# Tuning a nanobody against a Streptomyces leucine-rich repeat protein

The target was a protein from an unclassified Streptomyces, or possibly one domain of it, with two leucine-rich repeats.

Target sequence: MTSNRSGAASRLDRYRALLDQGNASPTRARKAVRDLLLLPEGGEALELAARFARTAEYGSQALLRLWPAAADPDGFCAHLLAPALTREGLTELRLRRMTSLRGLRHLTMLRTLRVDRCTRLTDLTDVGALTGLTDLDLGGCPDGTSLRSAASRG

Starting nanobody, numbered sequentially: QVQLQESGGGLVQAGGSLRLSCAASGSDFSSFYTGWYRQAPGKEREQVAGIFSDGSTNYADSVKGRFTISRDNDTVYLQMNSLKPEDTAVYYCAAFVFRRSDPTRLRVYWGQGTQVTVSS

Predicted structure:
């Protein structure tokens, strides 16, 4: 733990300095985002990651692939994914092979959500925060629990 | 279409209790989730509690242990105990429902709101 925290602080300092210089290449900026999402010091790391993601023009599709790896899914969605979806004017999201939707509550612009090929997706608590949602399709989860069958009993 | 009517709001002293009701009317729908939300003056609407069709529930941290959501047929209740002045808000229910004729299309319907005022 102490070794990892020392290494994490050093990486954070390095990326802070790189951002202050203002000349990070898109490749370096994308690497910075991936590295910062894994740090245990999530608050500042996520703020820096968001700044690098904008510099690299990191789109929502690329960010979606990082969602499962985020150490803090709520922070990731709030700081990186939701702003990207908003900038792109996207209100529909199709997810595949997700085992968790932690952070979904922050994607309040969504009108349509489709989830495919999930095996153990059982927690839909965040869906209640999506009051603009008009279409929800969970029928693409052939190996897991279908939450729509629970709704259809009502 | 679904119509929702909240009731049970009012003025109560701190430490008191209120029970809110959300009665749904309409046809051609099956319930997925019903939630209670609140909006205090100058603040954003926030999720308070919800209940899924399978009976599982969720609560905001600020109300856990004090509020209980429950369902009886087409009516969803919010029992609010140990009320605090910061619970003062307009309370809304919202129903997330599927059309029976189109079970993939989710619709969200809102009630008109009921005022809860907690005095110190």
């Amino acid at each position: 733990m102490t070794s990892n925290r020392s290494g994490a602080a050093s990486r954070l300092d390095r990326y802070r300095a790189l951002l202050d210089q203002g000349n990070a290449s898109p490749t370096r900026a994308r690497k910075a985002v991936r590295d910062l999402l894994l740090l245990p010091e999530g608050g500042e790391a996520l703020e820096l990651a968001a700044r690098f993601a904008r510099t690299a023009e990191y789109g929502s599709q690329a960010l979606l692939r990082l969602w499962p790896a985020a150490a803090d899914p709520d922070g990731f969605c709030a700081h990186l994914l939701a702003p990207a979806l908003t900038r792109e004017g996207l209100t529909e999201l199709r997810l595949r092979r997700m085992t968790s939707l932690r952070g979904l509550r922050h994607l309040t612009m969504l009108r349509t959500l489709r989830v495919d090929r999930c095996t153990r997706l059982t927690d839909l608590t965040d869906v209640g925060a999506l009051t603009g949602l008009t279409d929800l399709d969970l029928g693409g989860c052939p190996d897991g629990t279908s939450l729509r069958s629970a709704a259809s009993r009502g | 279409q679904v119509q929702l009517q909240e009731s049970g709001g009012g003025l109560v002293q701190a430490g008191g209790s209120l029970r809110l009701s959300c009665a749904a009317s309409g046809s051609d729908f099956s319930s997925f989730y019903t939630g209670w939300y609140r909006q205090a003056p100058g603040k954003e609407r926030e999720q308070v509690a919800g209940i899924f069709s399978d009976g599982s529930t969720n609560y905001a941290d600020s109300v856990k242990g004090r509020f209980t959501i429950s369902r009886d047929n087409d009516t969803v209740y919010l029992q609010m105990n140990s009320l605090k002045p910061e619970d003062t808000a307009v309370y809304y229910c919202a129903a997330f429902v599927f059309r029976r004729s189109d079970p993939t299309r989710l619709r969200v319907y809102w009630g008109q709101g009921t005022q809860v005022t907690v005095s110190s």

All structures and binding effects described here were computed, and none was measured.

## 1. Phe98Trp + Arg105His + Val108Ile

In the binder's CDR3 loop, Phe98 rested on target Leu136, Arg105 formed a salt bridge with target Asp135, and Val108 grazed target Thr131 and Leu133. The modelled interface deteriorated sharply against the starting design. No reliable pose emerged, leaving the cause unclear.

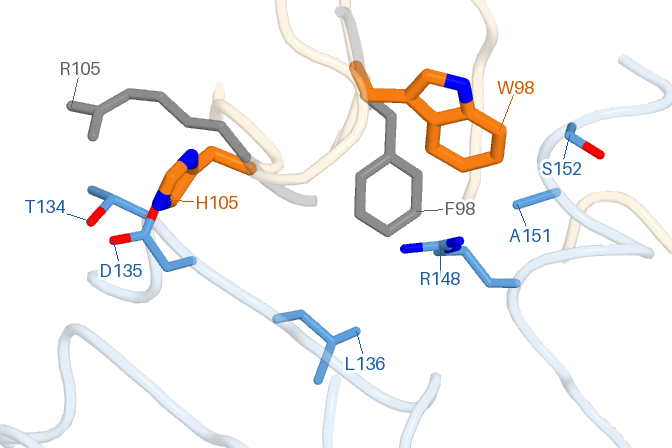
Arg105His and Phe98Trp overlaid on the earlier pose near target Asp135 and Leu136, with old side chains gray, new ones orange and target residues blue. In every panel, a dashed line is a polar contact in that particular model; a bond that most other predictions lack is treated as absent in the text.

## 2. Phe98Leu + Arg105Asn + Val108Tyr

The same positions, with the same starting contacts, received different replacements. Again the interface deteriorated greatly, and the nanobody could not be placed with confidence. Both designs removed the salt bridge, but neither isolated its contribution.

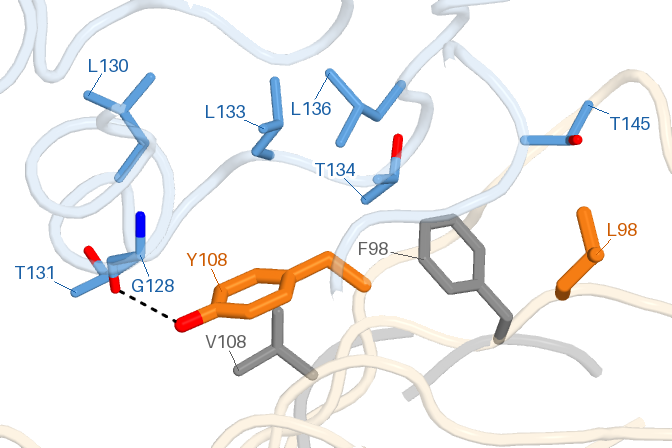
Val108Tyr and Phe98Leu near target Thr131, Leu133 and Leu136.

## 3. Leu106Ala

Binder Leu106 lay against target Leu133, Thr134 and Leu136, sharing a backbone hydrogen bond with Thr134. With alanine, the modelled interface improved, and this design became the current lead.

Ala106 bonded to the backbone of target Leu136 instead, while binder Phe96 gained contact with target Leu133 and Leu136. The smaller side chain probably let CDR3 realign along the target's strand.

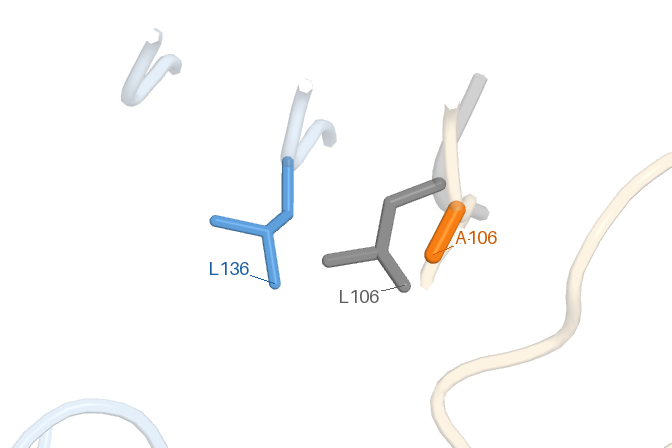
Leu106Ala beside target Leu136, with the old binder overlaid on the new pose.

## 4. Ser30Arg

Ser30, in CDR1, only brushed target Ala151. The interface held roughly steady, so the substitution was not kept. Arginine reached target Arg153, a pairing of like charges that probably offered little.

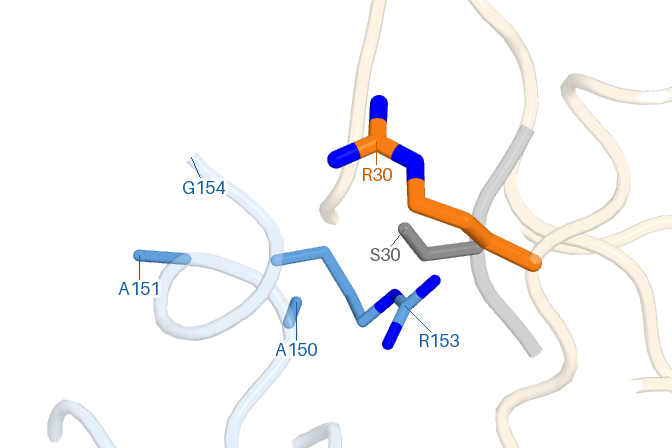
Ser30Arg near target Ala151 and Arg153.

## 5. Tyr33Leu + Thr104Gly + Val108Arg

Binder Tyr33 touched target Gly128, while Thr104 bonded to the backbone of target Leu138 and touched Gly139. Binder Val108 now lay against target Leu133 and Thr134, with a backbone bond to the latter. Together, the substitutions improved the modelled interface, and all three joined the current lead.

Arg108 kept that backbone bond and added hydrogen bonds to the backbones of target Gly128, Leu130, Thr131 and Leu133. Arginine suits such a site, where a helix ends in a loop and carbonyl oxygens tend to be available. Gly104 bonded to the backbones of target Leu138 and Gly139, whereas Leu33 made only glancing contact. This design alone could not apportion the credit.

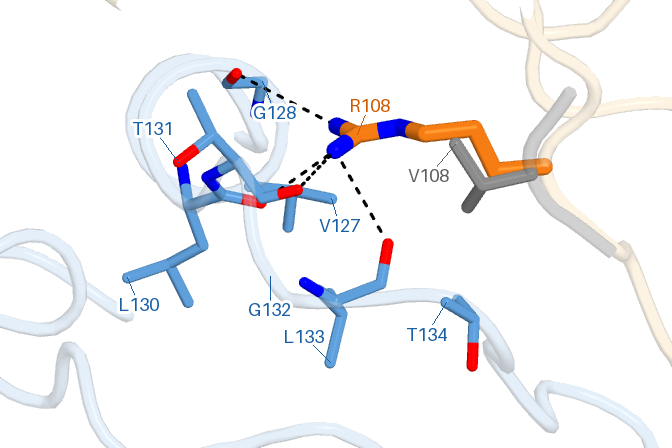
Val108Arg beside target Gly128, Leu130, Thr131, Leu133 and Thr134.

## 6. Phe52Leu + Phe96Tyr + Pro103Asn

Phe52, in CDR2, covered target Leu124 and Thr125. Binder Phe96 sat on a largely nonpolar patch of target Val127, Leu133, Thr134 and Leu136, and binder Pro103 had no stable contact. A large deterioration followed.

Leu52 lost target Thr125, Tyr96 traded some packing for a hydrogen bond to the backbone of target Leu133, and Asn103 grazed target Arg148. Poorer packing may have outweighed a new salt bridge between binder Arg105 and target Asp137.

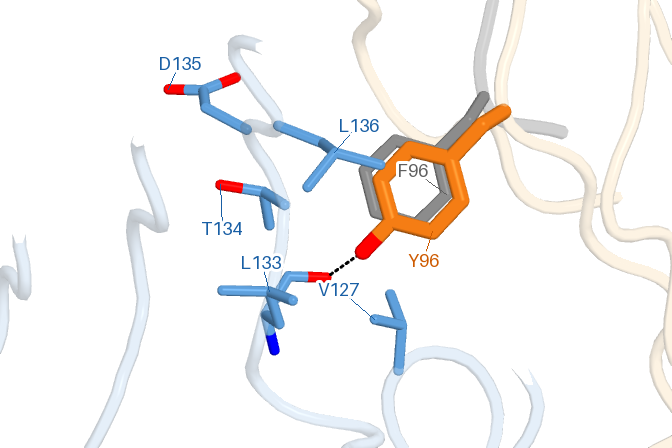
Phe96Tyr among target Val127, Leu133 and Leu136.

## 7. Asp102Ser

Binder Asp102 had no lasting contact with the target. Replacing it left the interface about level with the current lead, which stayed. Serine found no partner either, and binder Arg108 lost its bond to target Gly128 at no evident cost.

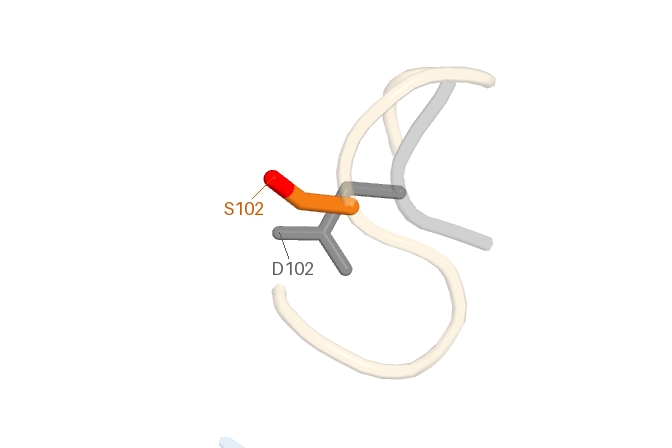
Asp102Ser, with no target residue close enough to draw.

## 8. Phe96Gly + Pro103Gly + Gly104Tyr

In the binder, Phe96 covered the nonpolar patch, Pro103 had no steady partner, and Gly104 bonded to target Leu138 and Gly139. The modelled interface deteriorated severely. There was no dependable pose, plausibly because the new glycines removed an anchoring ring and loosened CDR3.

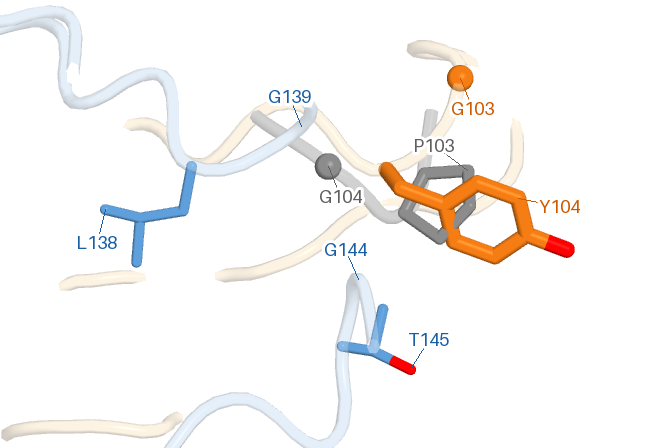
Gly104Tyr and Pro103Gly overlaid on the earlier pose near target Leu138 and Gly139.

## 9. Arg108Leu

Binder Arg108 hydrogen-bonded along the target backbone between Gly128 and Thr134. This single substitution made the interface deteriorate sharply.

Leu108 retained only the backbone bond to target Thr134. Binder Gln47 also lost contact with target Ala129, as did binder Phe96 with target Thr134. Leucine's side chain cannot donate hydrogen bonds, which suggests that arginine's network was a major support.

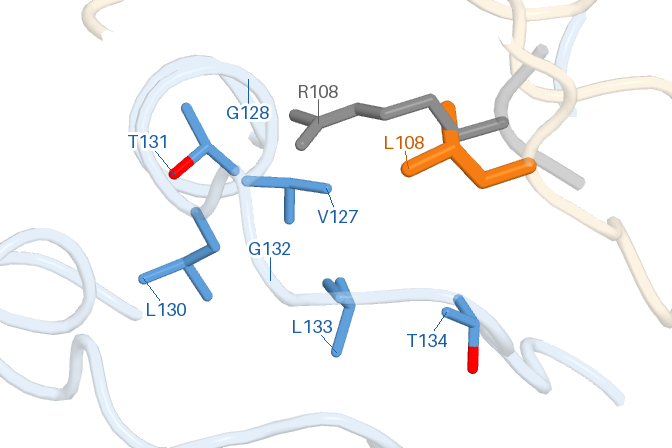
Arg108Leu beside target Gly128, Leu130, Thr131 and Thr134.

## 10. Phe32Leu + Ser56Leu + Thr57Ile

Binder Phe32 touched target Leu124 and Leu136, while the two CDR2 residues had no regular partners. The interface neither improved nor deteriorated appreciably, and the current lead stood. Leu32 met target Leu124 and Leu147, apparently exchanging one hydrophobic contact for another. Leu56 skimmed target Asp123 and Thr125, and Ile57 remained unengaged.

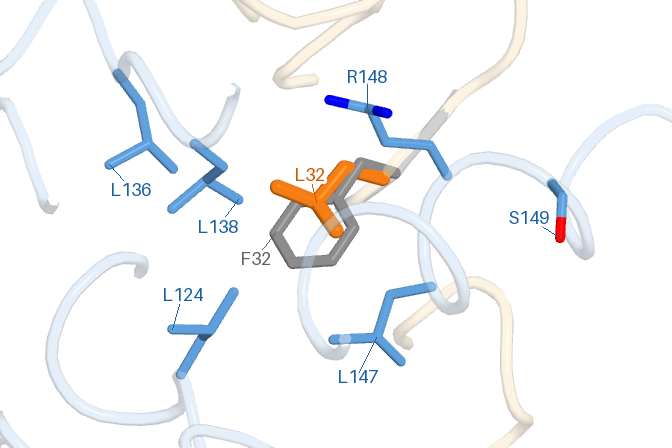
Phe32Leu near target Leu124, Leu136 and Leu147.

## 11. Phe96Ser + Gly104Ala + Arg108Tyr

Binder Phe96 occupied the nonpolar patch, while Gly104 and Arg108 held the target's backbone. Replacing all three brought a steep deterioration. No convincing pose remained, probably reflecting the combined loss of ring packing and arginine's hydrogen bonds.

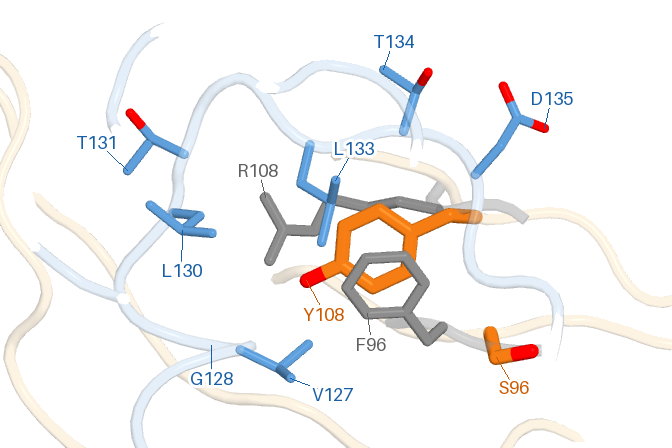
Arg108Tyr and Phe96Ser overlaid on the earlier pose near target Val127, Thr131 and Leu133.

## 12. Phe96Leu + Gly104Thr + Arg108Leu

The same patch and backbone contacts were involved here. The modelled interface deteriorated greatly, with no trustworthy placement of the binder. Arg108Leu had been very costly alone and may have accounted for much of this.

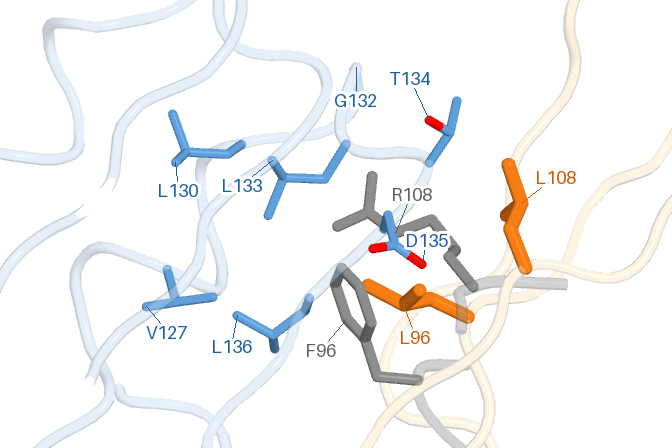
Arg108Leu and Phe96Leu near target Val127, Leu133 and Leu136.

## 13. Gly104Trp

Binder Gly104 made backbone bonds with target Leu138 and Gly139. With tryptophan, the interface fared about the same, and the current lead kept glycine. Trp104 preserved the bond to target Leu138 and leaned on target Gly139 and Arg148, while binder Ser53 reached target Ala151. The position evidently had room for bulk, and new packing may have offset the lost bond.

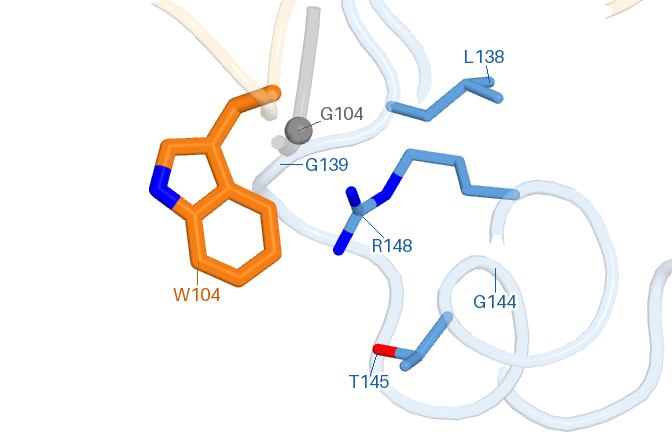
Gly104Trp near target Leu138, Gly139 and Arg148.

## 14. Ser30Arg

In the current lead, binder Ser30 had no persistent contact. Arginine again made little difference and was not carried forward. It touched target Ala151 and Ser152, while binder Gln47 bonded to the backbone of target Ala129 and binder Arg105 formed a salt bridge with target Asp137. The contacts did not explain why these additions brought no gain.

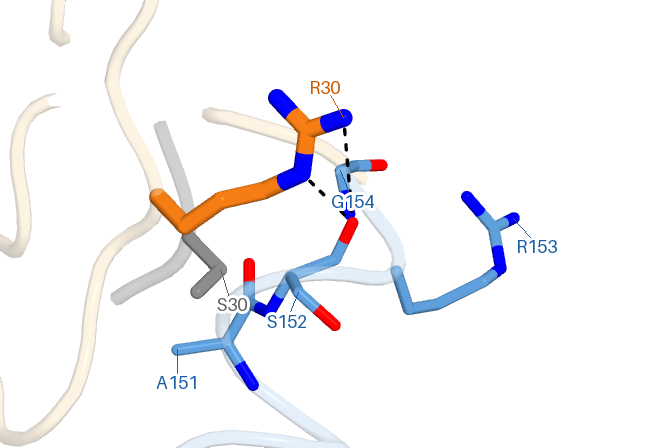
Ser30Arg near target Ala151 and Ser152.

## 15. Ser56Asp + Phe96Ala + Arg105Asn

On the binder, Ser56 lacked a steady partner, Phe96 filled the nonpolar patch, and Arg105 lay against target Asp137. The interface deteriorated heavily, leaving no credible pose. Alanine was probably too small for the patch, although the added negative charge and lost positive charge may also have hurt.

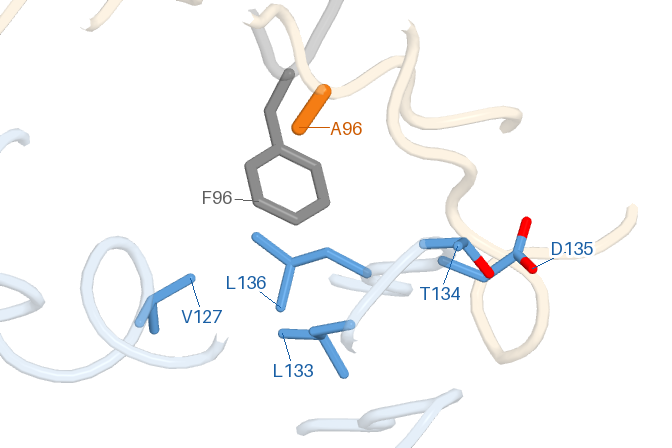
Phe96Ala overlaid on the earlier pose near target Val127, Leu133 and Leu136.

## 16. Asp54Tyr

Asp54, in CDR2, made faint contact with target Ser149. The modelled interface stayed roughly level, so the current lead remained. Tyr54 settled against target Leu147 and binder Phe96 reached target Asp135, while binder Arg108 lost its bond to target Gly128. The extra packing apparently mattered little.

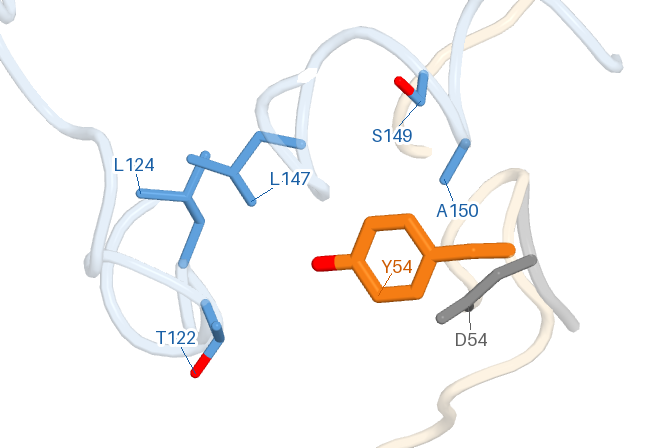
Asp54Tyr near target Leu147 and Ser149.

## 17. Ser56Asn + Phe96Leu + Ala106Tyr

Binder Ser56 had no stable contact, Phe96 covered the patch, and Ala106 bonded to the backbone of target Leu136. Overall, the interface was comparable to the current lead's, and nothing was adopted.

The pose shifted, however. Leu96 only grazed the patch, Asn56 brushed target Ala151, and binder Arg108 lost its bonds to target Gly128 and Thr131. Tyr106 kept the backbone bond and lay across target Leu136 and Leu138, perhaps compensating for the missing phenylalanine.

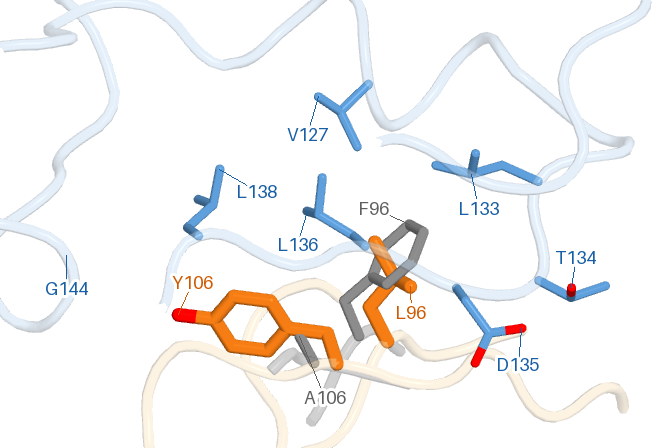
Ala106Tyr and Phe96Leu near target Val127, Leu136 and Leu138.

## 18. Phe96Tyr

Binder Phe96 contacted target Val127, Leu133, Thr134 and Leu136. Adding a hydroxyl made the modelled interface deteriorate. Tyr96 bonded to the backbone of target Leu133 but lost target Thr134, and binder Arg108 released target Gly128. That bond had been dispensable elsewhere, so the likelier cost was fitting a polar group into a snug, mostly nonpolar site.

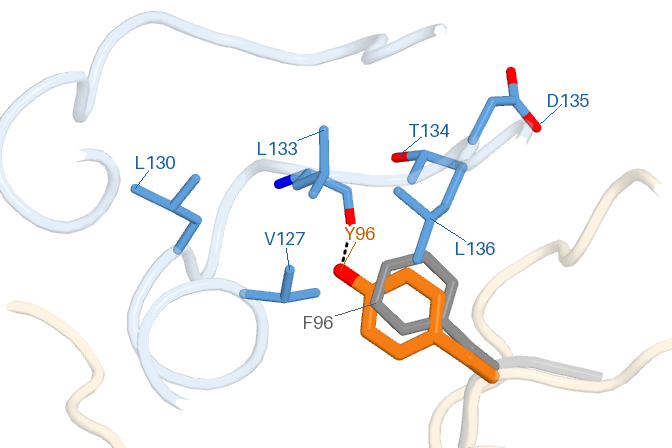
Phe96Tyr among target Val127, Leu133, Thr134 and Leu136.

## What this target wants from a binder

Design 5 was the best overall, carrying Tyr33Leu + Thr104Gly + Leu106Ala + Val108Arg. Its modelled interface improved greatly over the start and was predicted with confidence.

Final sequence: QVQLQESGGGLVQAGGSLRLSCAASGSDFSSFLTGWYRQAPGKEREQVAGIFSDGSTNYADSVKGRFTISRDNDTVYLQMNSLKPEDTAVYYCAAFVFRRSDPGRARRYWGQGTQVTVSS

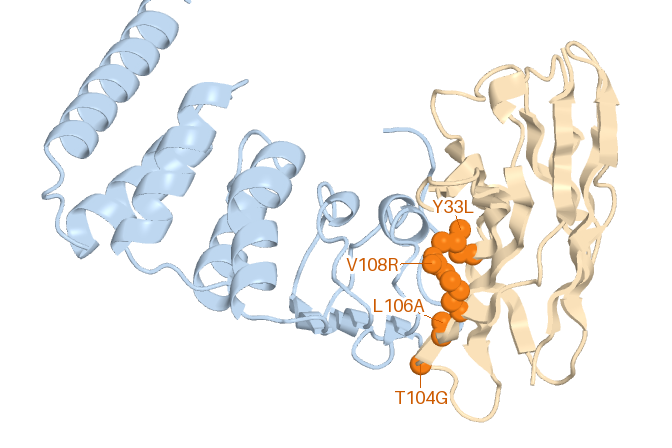
The final complex, with the target pale blue, the binder pale orange and the substituted side chains as orange spheres.

The predictions favored a CDR3 that paired its backbone with target Thr134, Leu136, Leu138 and Gly139. Within that loop, they preferred arginine at 108 to hydrogen-bond with the target backbone, phenylalanine at 96 to cover the nonpolar patch, and alanine over leucine at 106. Around this core, binder Phe32, Phe52 and Asn58 covered the area of target Leu124 and Thr125, while framework residues Tyr37, Gln47 and Trp110 met target Gly128, Ala129 and Thr131.

Binder position 104 accepted glycine or tryptophan, and single substitutions at 30, 54 and 102 offered no predicted gain. The predictions argued against leucine at 108 and tyrosine at 96. They also disfavored every design with a very small residue at 96 or a replacement for Phe98 or Arg105, although those substitutions were only tried in combination.